User: A phenylalanine, with an isoleucine beside it, marks a loop of the MSP domain-containing protein from Plectus sambesii. I have a nanobody designed against that site.

The target, possibly one domain of the protein, is: MAFSNPVKITVVNRSDQQFNVLVNGTCEMLIKTKDEVKVFECTMGGSVVYKIEIVPFIGKPASIQIPKRYNEPMVIEVFGEADKDLKLNIS

The starting nanobody is: QVQLVESGGGLVQAGGSLRLSCAASESISKIYAMGWFRQAPGPEREFVATINFRYDSTYYRNSVKGRFTISRDNAKNTVYLQMNNMKPEDTAVYYCAAVLLTGRRLADRKEYWGQGTQVTVSS

A model of the two together, with the target as the first chain:
């Protein structure tokens, strides 16, 4: 297998912050405004899990590992209060 | 180790203006982002403004948009927060923060904070 299928990832920003989304250390996407919804596609290697990192400009990154969803899109909601660690809801 | 030195705080009447400065001990070329946060009496420090040097972009808390401006002077390794049309609700200790990347991954980084500068807006 020389490549893997792209993964559709929907990110919803419920926070007051800007951040990057990284999937398995790659596939960087910048989210800038509250309630912003962006869909992007990432080509993953042979990984069997996704490591999702939400990296604010300032503040502690949030991360989670989830099993690869075969043929299913992924939705990530990002929450954060004014002074905070970002929190993720994956569905 | 990065040191951040805030200055420019003080007393101002409502409707007035004040400019905060944050000088970094490192070159801007090594800094990923800098920003201003504030803490009024209470448990939470809130975001005010950021400038990201990788994306050359700025962002503001909605309640200060149009009144506050973050800017930089690369030669002085300094960011500024120009605060216009100030309101009593802007009263807080203002903190400067900076993030430096420590590795190849965006998530590999260190965060540095200043000691804060008091801003008081009287009616």
């Amino acid at each position: 297998m020389a490549f893997s299928n792209p993964v559709k990832i929907t990110v919803v920003n419920r926070s007051d912050q800007q951040f990057n989304v990284l999937v398995n250390g790659t596939c960087e996407m910048l989210i800038k405004t509250k309630d912003e919804v962006k869909v992007f596609e990432c080509t993953m290697g042979g990984s069997v899990v996704y490591k999702i990192e939400i990296v604010p400009f300032i503040g502690k990154p949030a991360s989670i590992q989830i099993p690869k969803r075969y043929n299913e899109p992924m939705v990530i909601e990002v929450f954060g209060e004014a002074d905070k660690d970002l929190k993720l809801n994956i569905s | 180790q990065v040191q951040l030195v805030e200055s420019g705080g003080g007393l101002v009447q409502a409707g007035g203006s004040l400019r905060l400065s944050c000088a970094a001990s490192e070159s801007i070329s090594k800094i990923y982002a800098m920003g201003w946060f504030r803490q009024a009496p209470g448990p939470e420090r809130e975001f005010v403004a950021t400038i990201n040097f990788r994306y050359d972009s700025t962002y503001y808390r909605n309640s200060v948009k149009g009144r506050f401006t973050i800017s930089r002077d690369n030669a002085k390794n300094t960011v500024y927060l120009q605060m216009n049309n100030m309101k009593p609700e802007d009263t807080a200790v203002y903190y400067c923060a900076a993030v430096l990347l420590t590795g190849r991954r965006l998530a590999d980084r260190k965060e540095y904070w200043g000691q804060g500068t008091q801003v008081t807006v009287s009616s």

How do they meet?

Model: Every structure and outcome here is computed, not measured. With each chain numbered sequentially, that phenylalanine is target F57, surrounded by binder Y32, A33, N52 and Y55. Target I58 rests against binder F37, A97, V99 and W113. Binder R54 and R105 form salt bridges with target E28 and E53. This design is the current lead to begin with.

User: What does A107S+R109K do in CDR3?

Model: The variant ranks lower. Binder A107 only grazes target E53 and V55, while R109 hydrogen-bonds to the backbone of target P56 and G59. Lysine keeps the charge but lacks arginine's broad hydrogen-bonding head. That may matter, but the variant has no reliable pose, and neither edit is isolated.

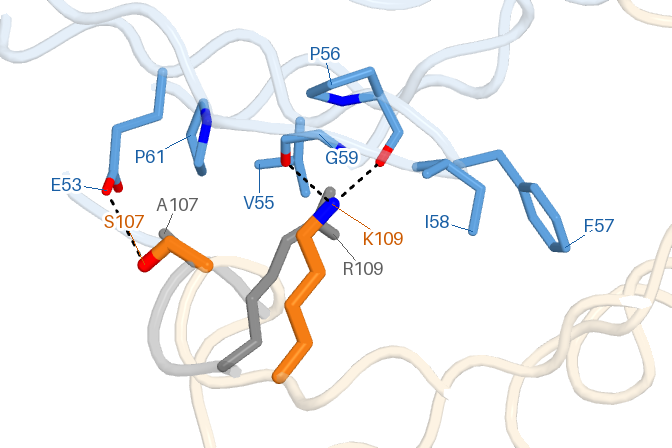
A107S+R109K near target E53, V55, P56 and G59, with old side chains gray, new ones orange and target residues blue. In every panel, a dashed line is a polar contact in that particular model; the description keeps to bonds found in a majority of the models.

User: What about Y32W+Y59W, in CDR1 and CDR2?

Model: Predicted affinity is far lower. Binder Y32 hydrogen-bonds to target N20 and leans on F57, and binder Y59 lies against target Q18, K32 and T33. Tryptophan's larger ring could crowd either site, though the modelled complex is too uncertain to say which.

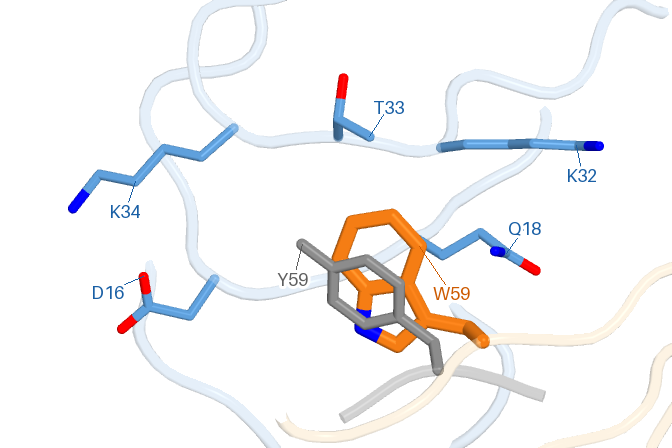
Y59W beside target D16, Q18, K32 and T33.

User: And Y55W+R105Q, in CDR2 and CDR3?

Model: These edits are expected to reduce affinity. Binder Y55 hydrogen-bonds to target N20 and E28 and touches L30 and F57; tryptophan has no matching hydroxyl. Glutamine removes binder R105's like-charge approach to target K51, but also its salt bridge with E53. No dependable pose emerges to separate these effects.

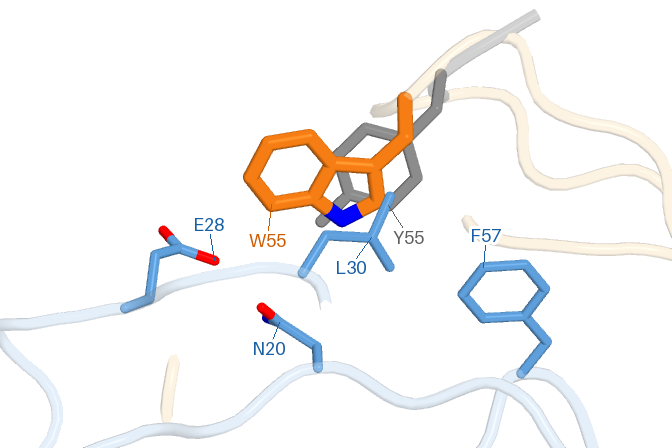
Y55W among target N20, E28, L30 and F57.

User: How does F53L fare in CDR2?

Model: It scores far below the current lead. Binder F53 makes no steady contact with the target, so contacts don't explain this, or why the variant's placement becomes uncertain. The ring may support the shape of CDR2.

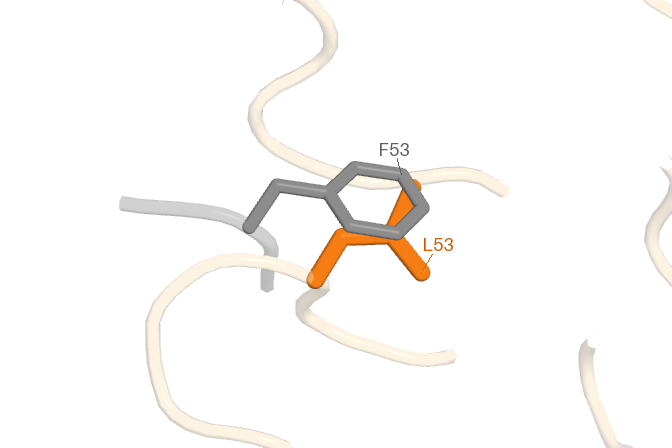
F53L, with no target residue close enough to be drawn.

User: What happens with Y59E in CDR2?

Model: This variant is predicted to bind more tightly and becomes the current lead. The tyrosine lies against target Q18, K32 and T33, whereas glutamate sits against Q17 and Q18 and hydrogen-bonds to the Q18 backbone. Binder S57 and the backbone of binder T58 also gain hydrogen bonds to Q18. Binder T50 picks up contact with target I58 as E111 loses it. A slimmer polar side chain may let CDR2 settle against this glutamine-bearing loop.

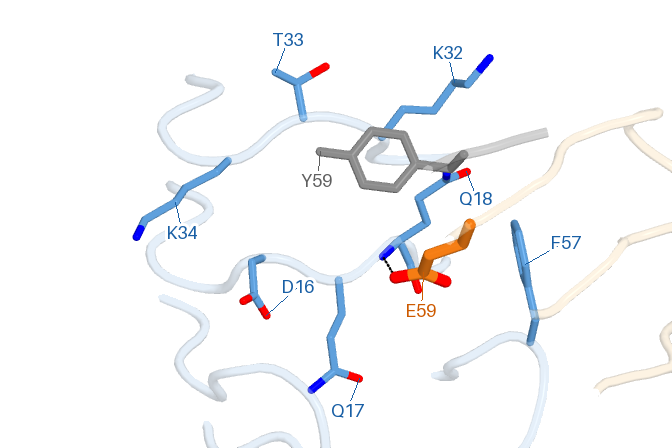
Y59E beside target Q17, Q18, K32 and T33.

User: Building on that, what does L106F+R109H do in CDR3?

Model: It ranks far lower. In the current lead, binder L106 nestles against target N20, L22 and E28, where a rigid ring may fit poorly. Histidine is shorter than binder R109 and mostly uncharged, so it may not reach the backbone of target P56 and G59. Without a credible pose, both explanations remain open.

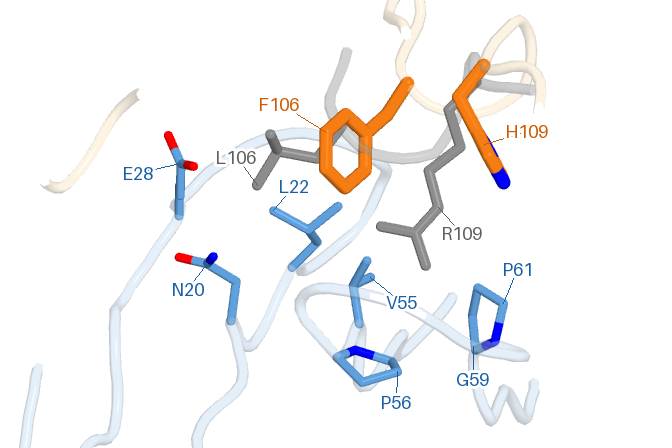
L106F+R109H overlaid on the earlier pose, near target N20, L22, E28, P56 and G59.

User: How about Y55R?

Model: The edit is expected to reduce affinity sharply. Arginine could in principle pair with target E28, yet the prediction finds no convincing arrangement. Binder Y55 offers a hydroxyl to target N20 and E28 and a ring to L30 and F57, and a flexible, charged chain probably cannot do both jobs.

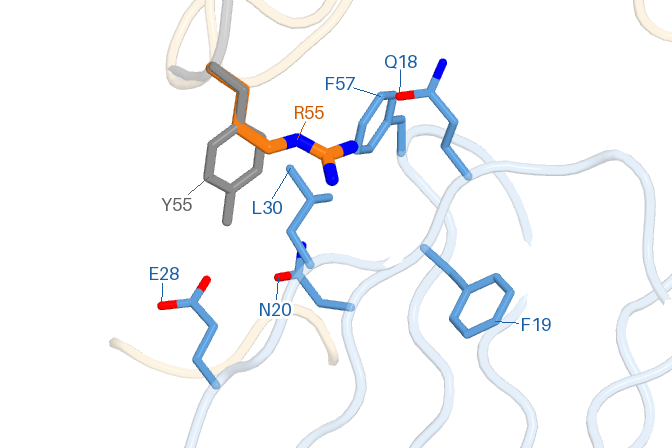
Y55R overlaid on the earlier pose, among target N20, E28, L30 and F57.

User: What does L106V change?

Model: Predicted affinity is about the same, so the current lead stays. The leucine touches target N20, L22 and E28, while valine touches E53 and P61 instead. Binder R109 trades its hydrogen bonds to the target backbone for contact with V55. Binder Y32 gains contact with target F57, and binder R61 with target A82. The gains and losses appear to balance.

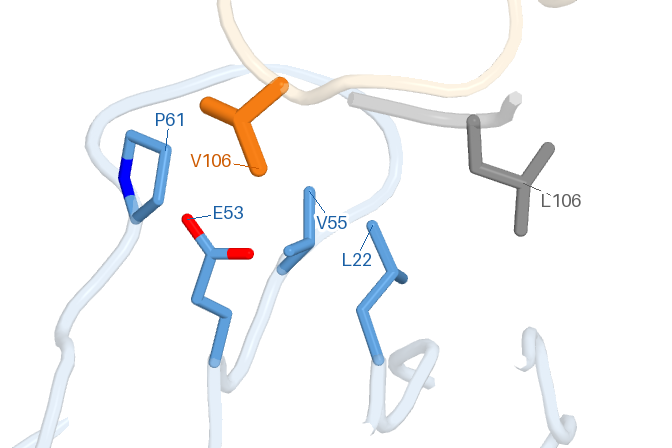
L106V near target L22, E53, V55 and P61, with the old binder overlaid on the new pose.

User: And G35I+E59D, in CDR1 and CDR2?

Model: The pair scores far below the current lead. Binder G35 just brushes target I58, and isoleucine adds bulk where there may be no room. Aspartate keeps binder E59's charge but shortens its reach toward the target Q18 backbone. The variant cannot be placed reliably, and either edit could be responsible.

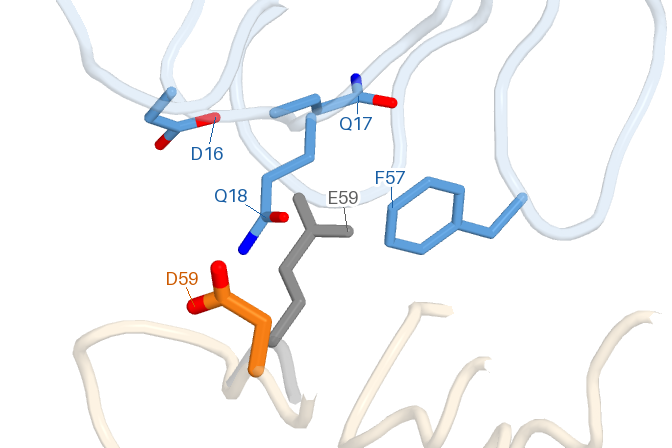
E59D overlaid on the earlier pose, beside target D16, Q17 and Q18.

User: What about E111L in CDR3?

Model: It is predicted to bind much more weakly. Binder E111 hydrogen-bonds to the backbone of target G59, which a leucine side chain cannot do. No trustworthy pose results, suggesting that this spot needs a polar partner even though hydrophobic target I58 is close by.

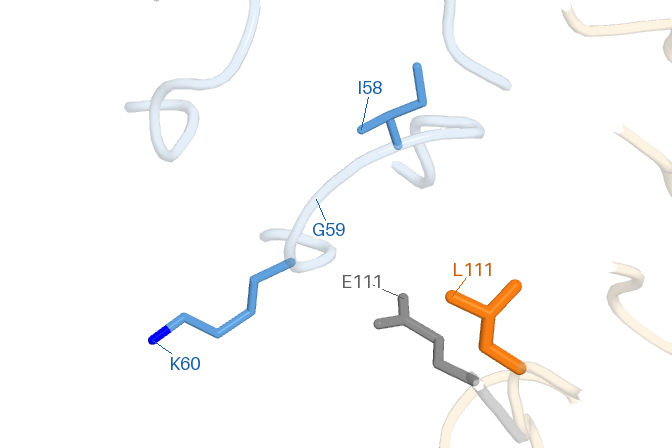
E111L beside target I58, G59 and K60.

User: How does A33I do in CDR1?

Model: It ranks far lower. Binder A33 sits against target F57, and the isoleucine variant has no well-defined pose. Alanine's small methyl group probably leaves space for the target's ring that a branched side chain would occupy.

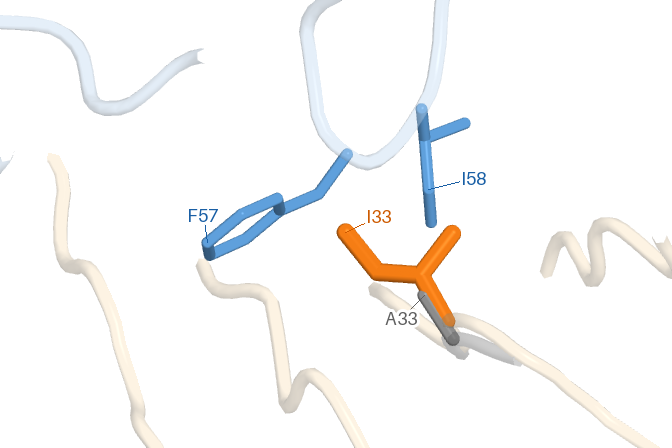
A33I overlaid on the earlier pose, next to target F57 and I58.

User: What comes of T50P+Y55K, both in CDR2?

Model: Predicted affinity is much lower, and the binding geometry is unresolved. Binder T50 touches target I58, and proline there could distort the binder's strand. Lysine gives up binder Y55's ring and hydroxyl, and probably their fit against target N20, E28, L30 and F57. That echoes Y55R, although the proline may contribute too.

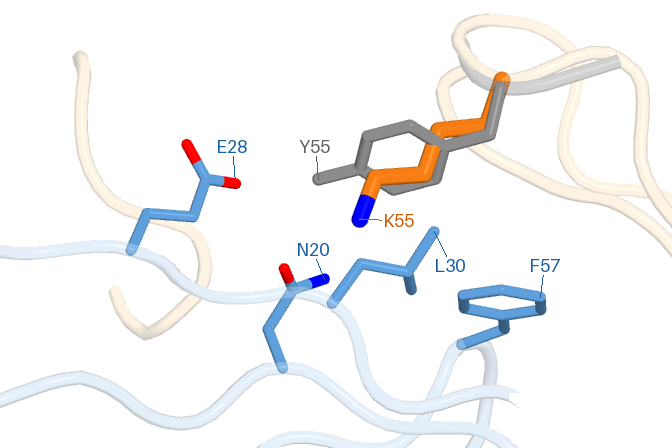
Y55K overlaid on the earlier pose, among target N20, E28, L30 and F57.

User: And Y55L+E111A?

Model: Together they are expected to reduce affinity greatly. Leucine might still meet target L30 and F57, but it cannot replace binder Y55's hydrogen bonds to N20 and E28. Alanine likewise drops binder E111's bond to the target G59 backbone. Either loss could account for the absence of a settled pose.

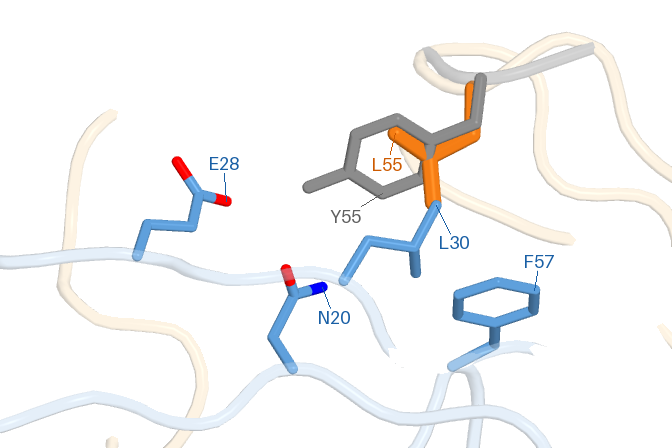
Y55L overlaid on the earlier pose, near target N20, E28, L30 and F57.

User: What does M34F+E59T do, in CDR1 and CDR2?

Model: This variant scores above the current lead and replaces it. Binder position 34 only skims target I58 with either side chain. Threonine keeps glutamate's contact with target Q17 and Q18 and still hydrogen-bonds to Q18, though no longer to its backbone. Binder Y32, F37 and F47 gain contact with target F57, K84 and D16, respectively. Binder T58 loses its bond to Q18, and binder R61 its salt bridge with target D83. Removing a negative charge near target D16 may help, but so may the new ring's effect on the binder's core.

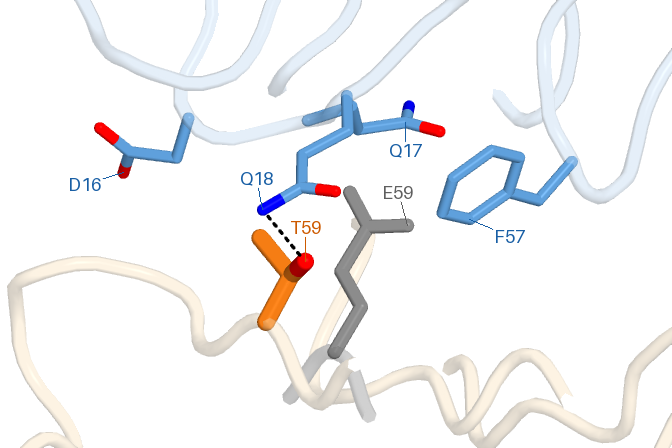
E59T beside target D16, Q17 and Q18.

User: From there, what about N52L+R109K, in CDR2 and CDR3?

Model: It is predicted to bind far more weakly, and the pose shifts. Binder N52 touches target F57, whereas leucine lies against Q18 and L30. Lysine at binder position 109 touches target V55 and keeps the backbone bond to G59, but not to P56. Binder F37 and T50 now meet target F57, and T50 bonds to Q18, while the recently gained contacts of binder Y32, F37 and F47 disappear. The rearranged fit seems poorer, though neither edit can be singled out.

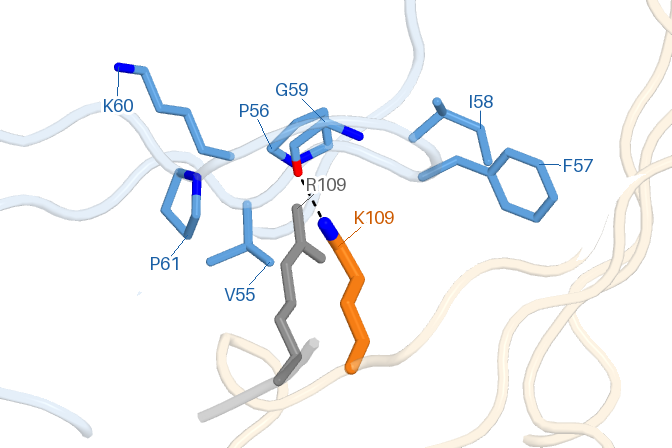
R109K along target V55, P56, F57 and G59.

User: How does A33I+R109L fare?

Model: The variant ranks far lower and has no dependable pose. Binder A33 lightly touches target F57 and I58, and isoleucine may again crowd them. Leucine cannot make binder R109's bonds to the backbone of target P56 and G59. Since A33I alone already ranks far lower, this says little about R109L.

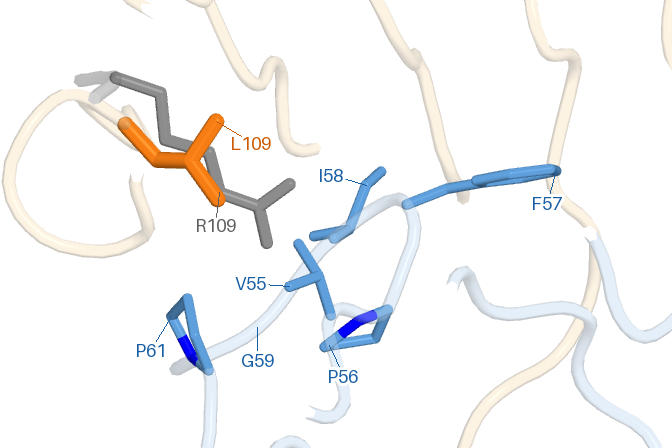
R109L overlaid on the earlier pose, near target V55, P56 and G59.

User: What about Y32F+A107T, in CDR1 and CDR3?

Model: These edits are expected to enhance affinity, making this the current lead. Binder F32 keeps the ring contact with target F57 and gives up tyrosine's hydrogen bond to N20, so that bond appears dispensable. Binder A107 only grazes target L22 and E53, while the larger threonine rests against P61. Binder T59 moves its hydrogen bond from target Q18 to the D16 backbone. The added contact with proline may help, but the gain belongs to the pair.

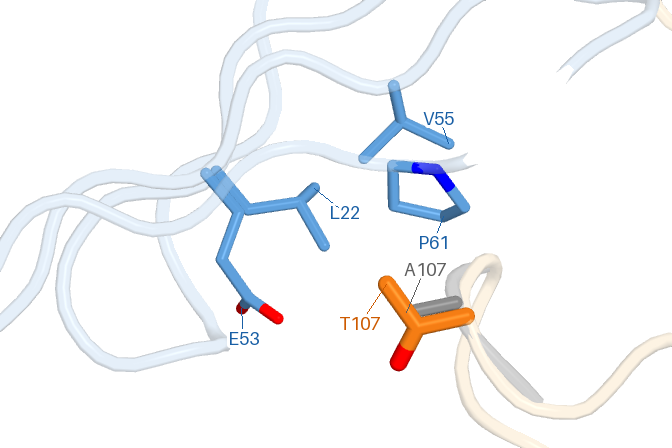
A107T near target L22, E53, V55 and P61.

User: And F32N+A97L, in CDR1 and CDR3?

Model: Predicted affinity is far lower. Asparagine removes the ring that binder F32 lays against target F57. Binder A97 is in slight contact with target I58, and leucine may overfill that space. The complex is too poorly defined to tell the two apart.

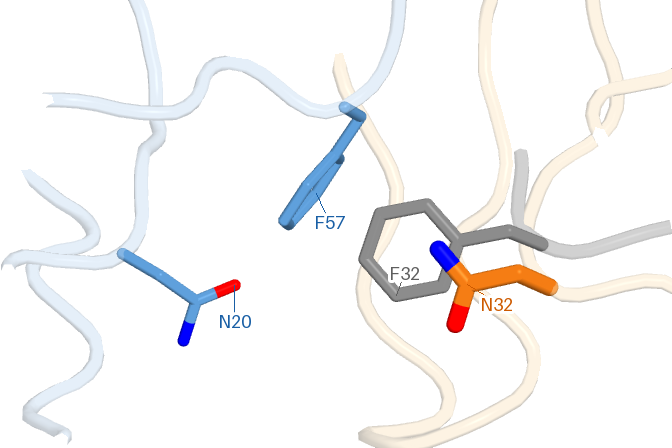
F32N beside target N20 and F57.

User: Which design comes out best overall?

Model: The one carrying Y32F+M34F+Y59T+A107T. It ranks far higher than the start, and its predicted interface is moderately confident.

Its sequence is: QVQLVESGGGLVQAGGSLRLSCAASESISKIFAFGWFRQAPGPEREFVATINFRYDSTTYRNSVKGRFTISRDNAKNTVYLQMNNMKPEDTAVYYCAAVLLTGRRLTDRKEYWGQGTQVTVSS

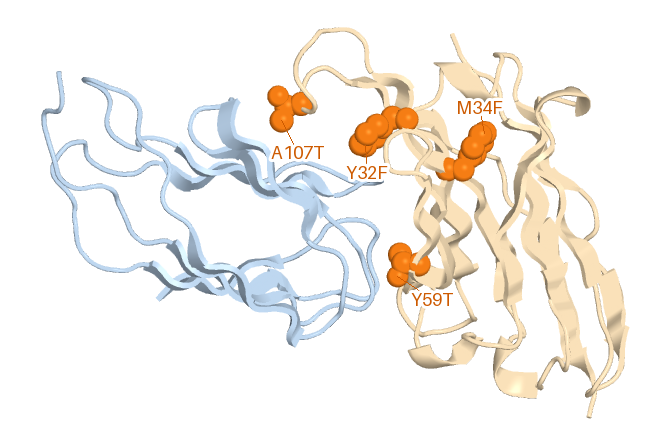
The final complex, with the target pale blue, the binder pale orange and side chains that differ from the start as orange spheres.

User: So what does this target want from a binder?

Model: The predictions favor a snug enclosure for target F57 and I58. Around F57, that means a ring at binder position 32, a small A33, N52, and Y55, whose hydroxyl also reaches target N20 and E28. Binder F37, V99 and W113 supply hydrophobic surface for I58.

Around that core, they favor polar side chains. Binder R109 and E111 hold the backbone of the target's P56 to G59 loop, and binder R54 and R105 pair with target E28 and E53. A compact polar threonine at binder position 59 suits the target's D16 to Q18 loop. Binder position 106 takes leucine or valine, and the best design has F34 and T107, each introduced with another edit.

The clearest things to avoid are the single edits with much lower predicted affinity: bulk at binder position 33, arginine for Y55, and leucine for E111 or for F53, despite F53's lack of steady target contact. Extra bulk at binder positions 35 and 97 and replacements for R109 also look unfavorable, but that evidence comes only from paired edits.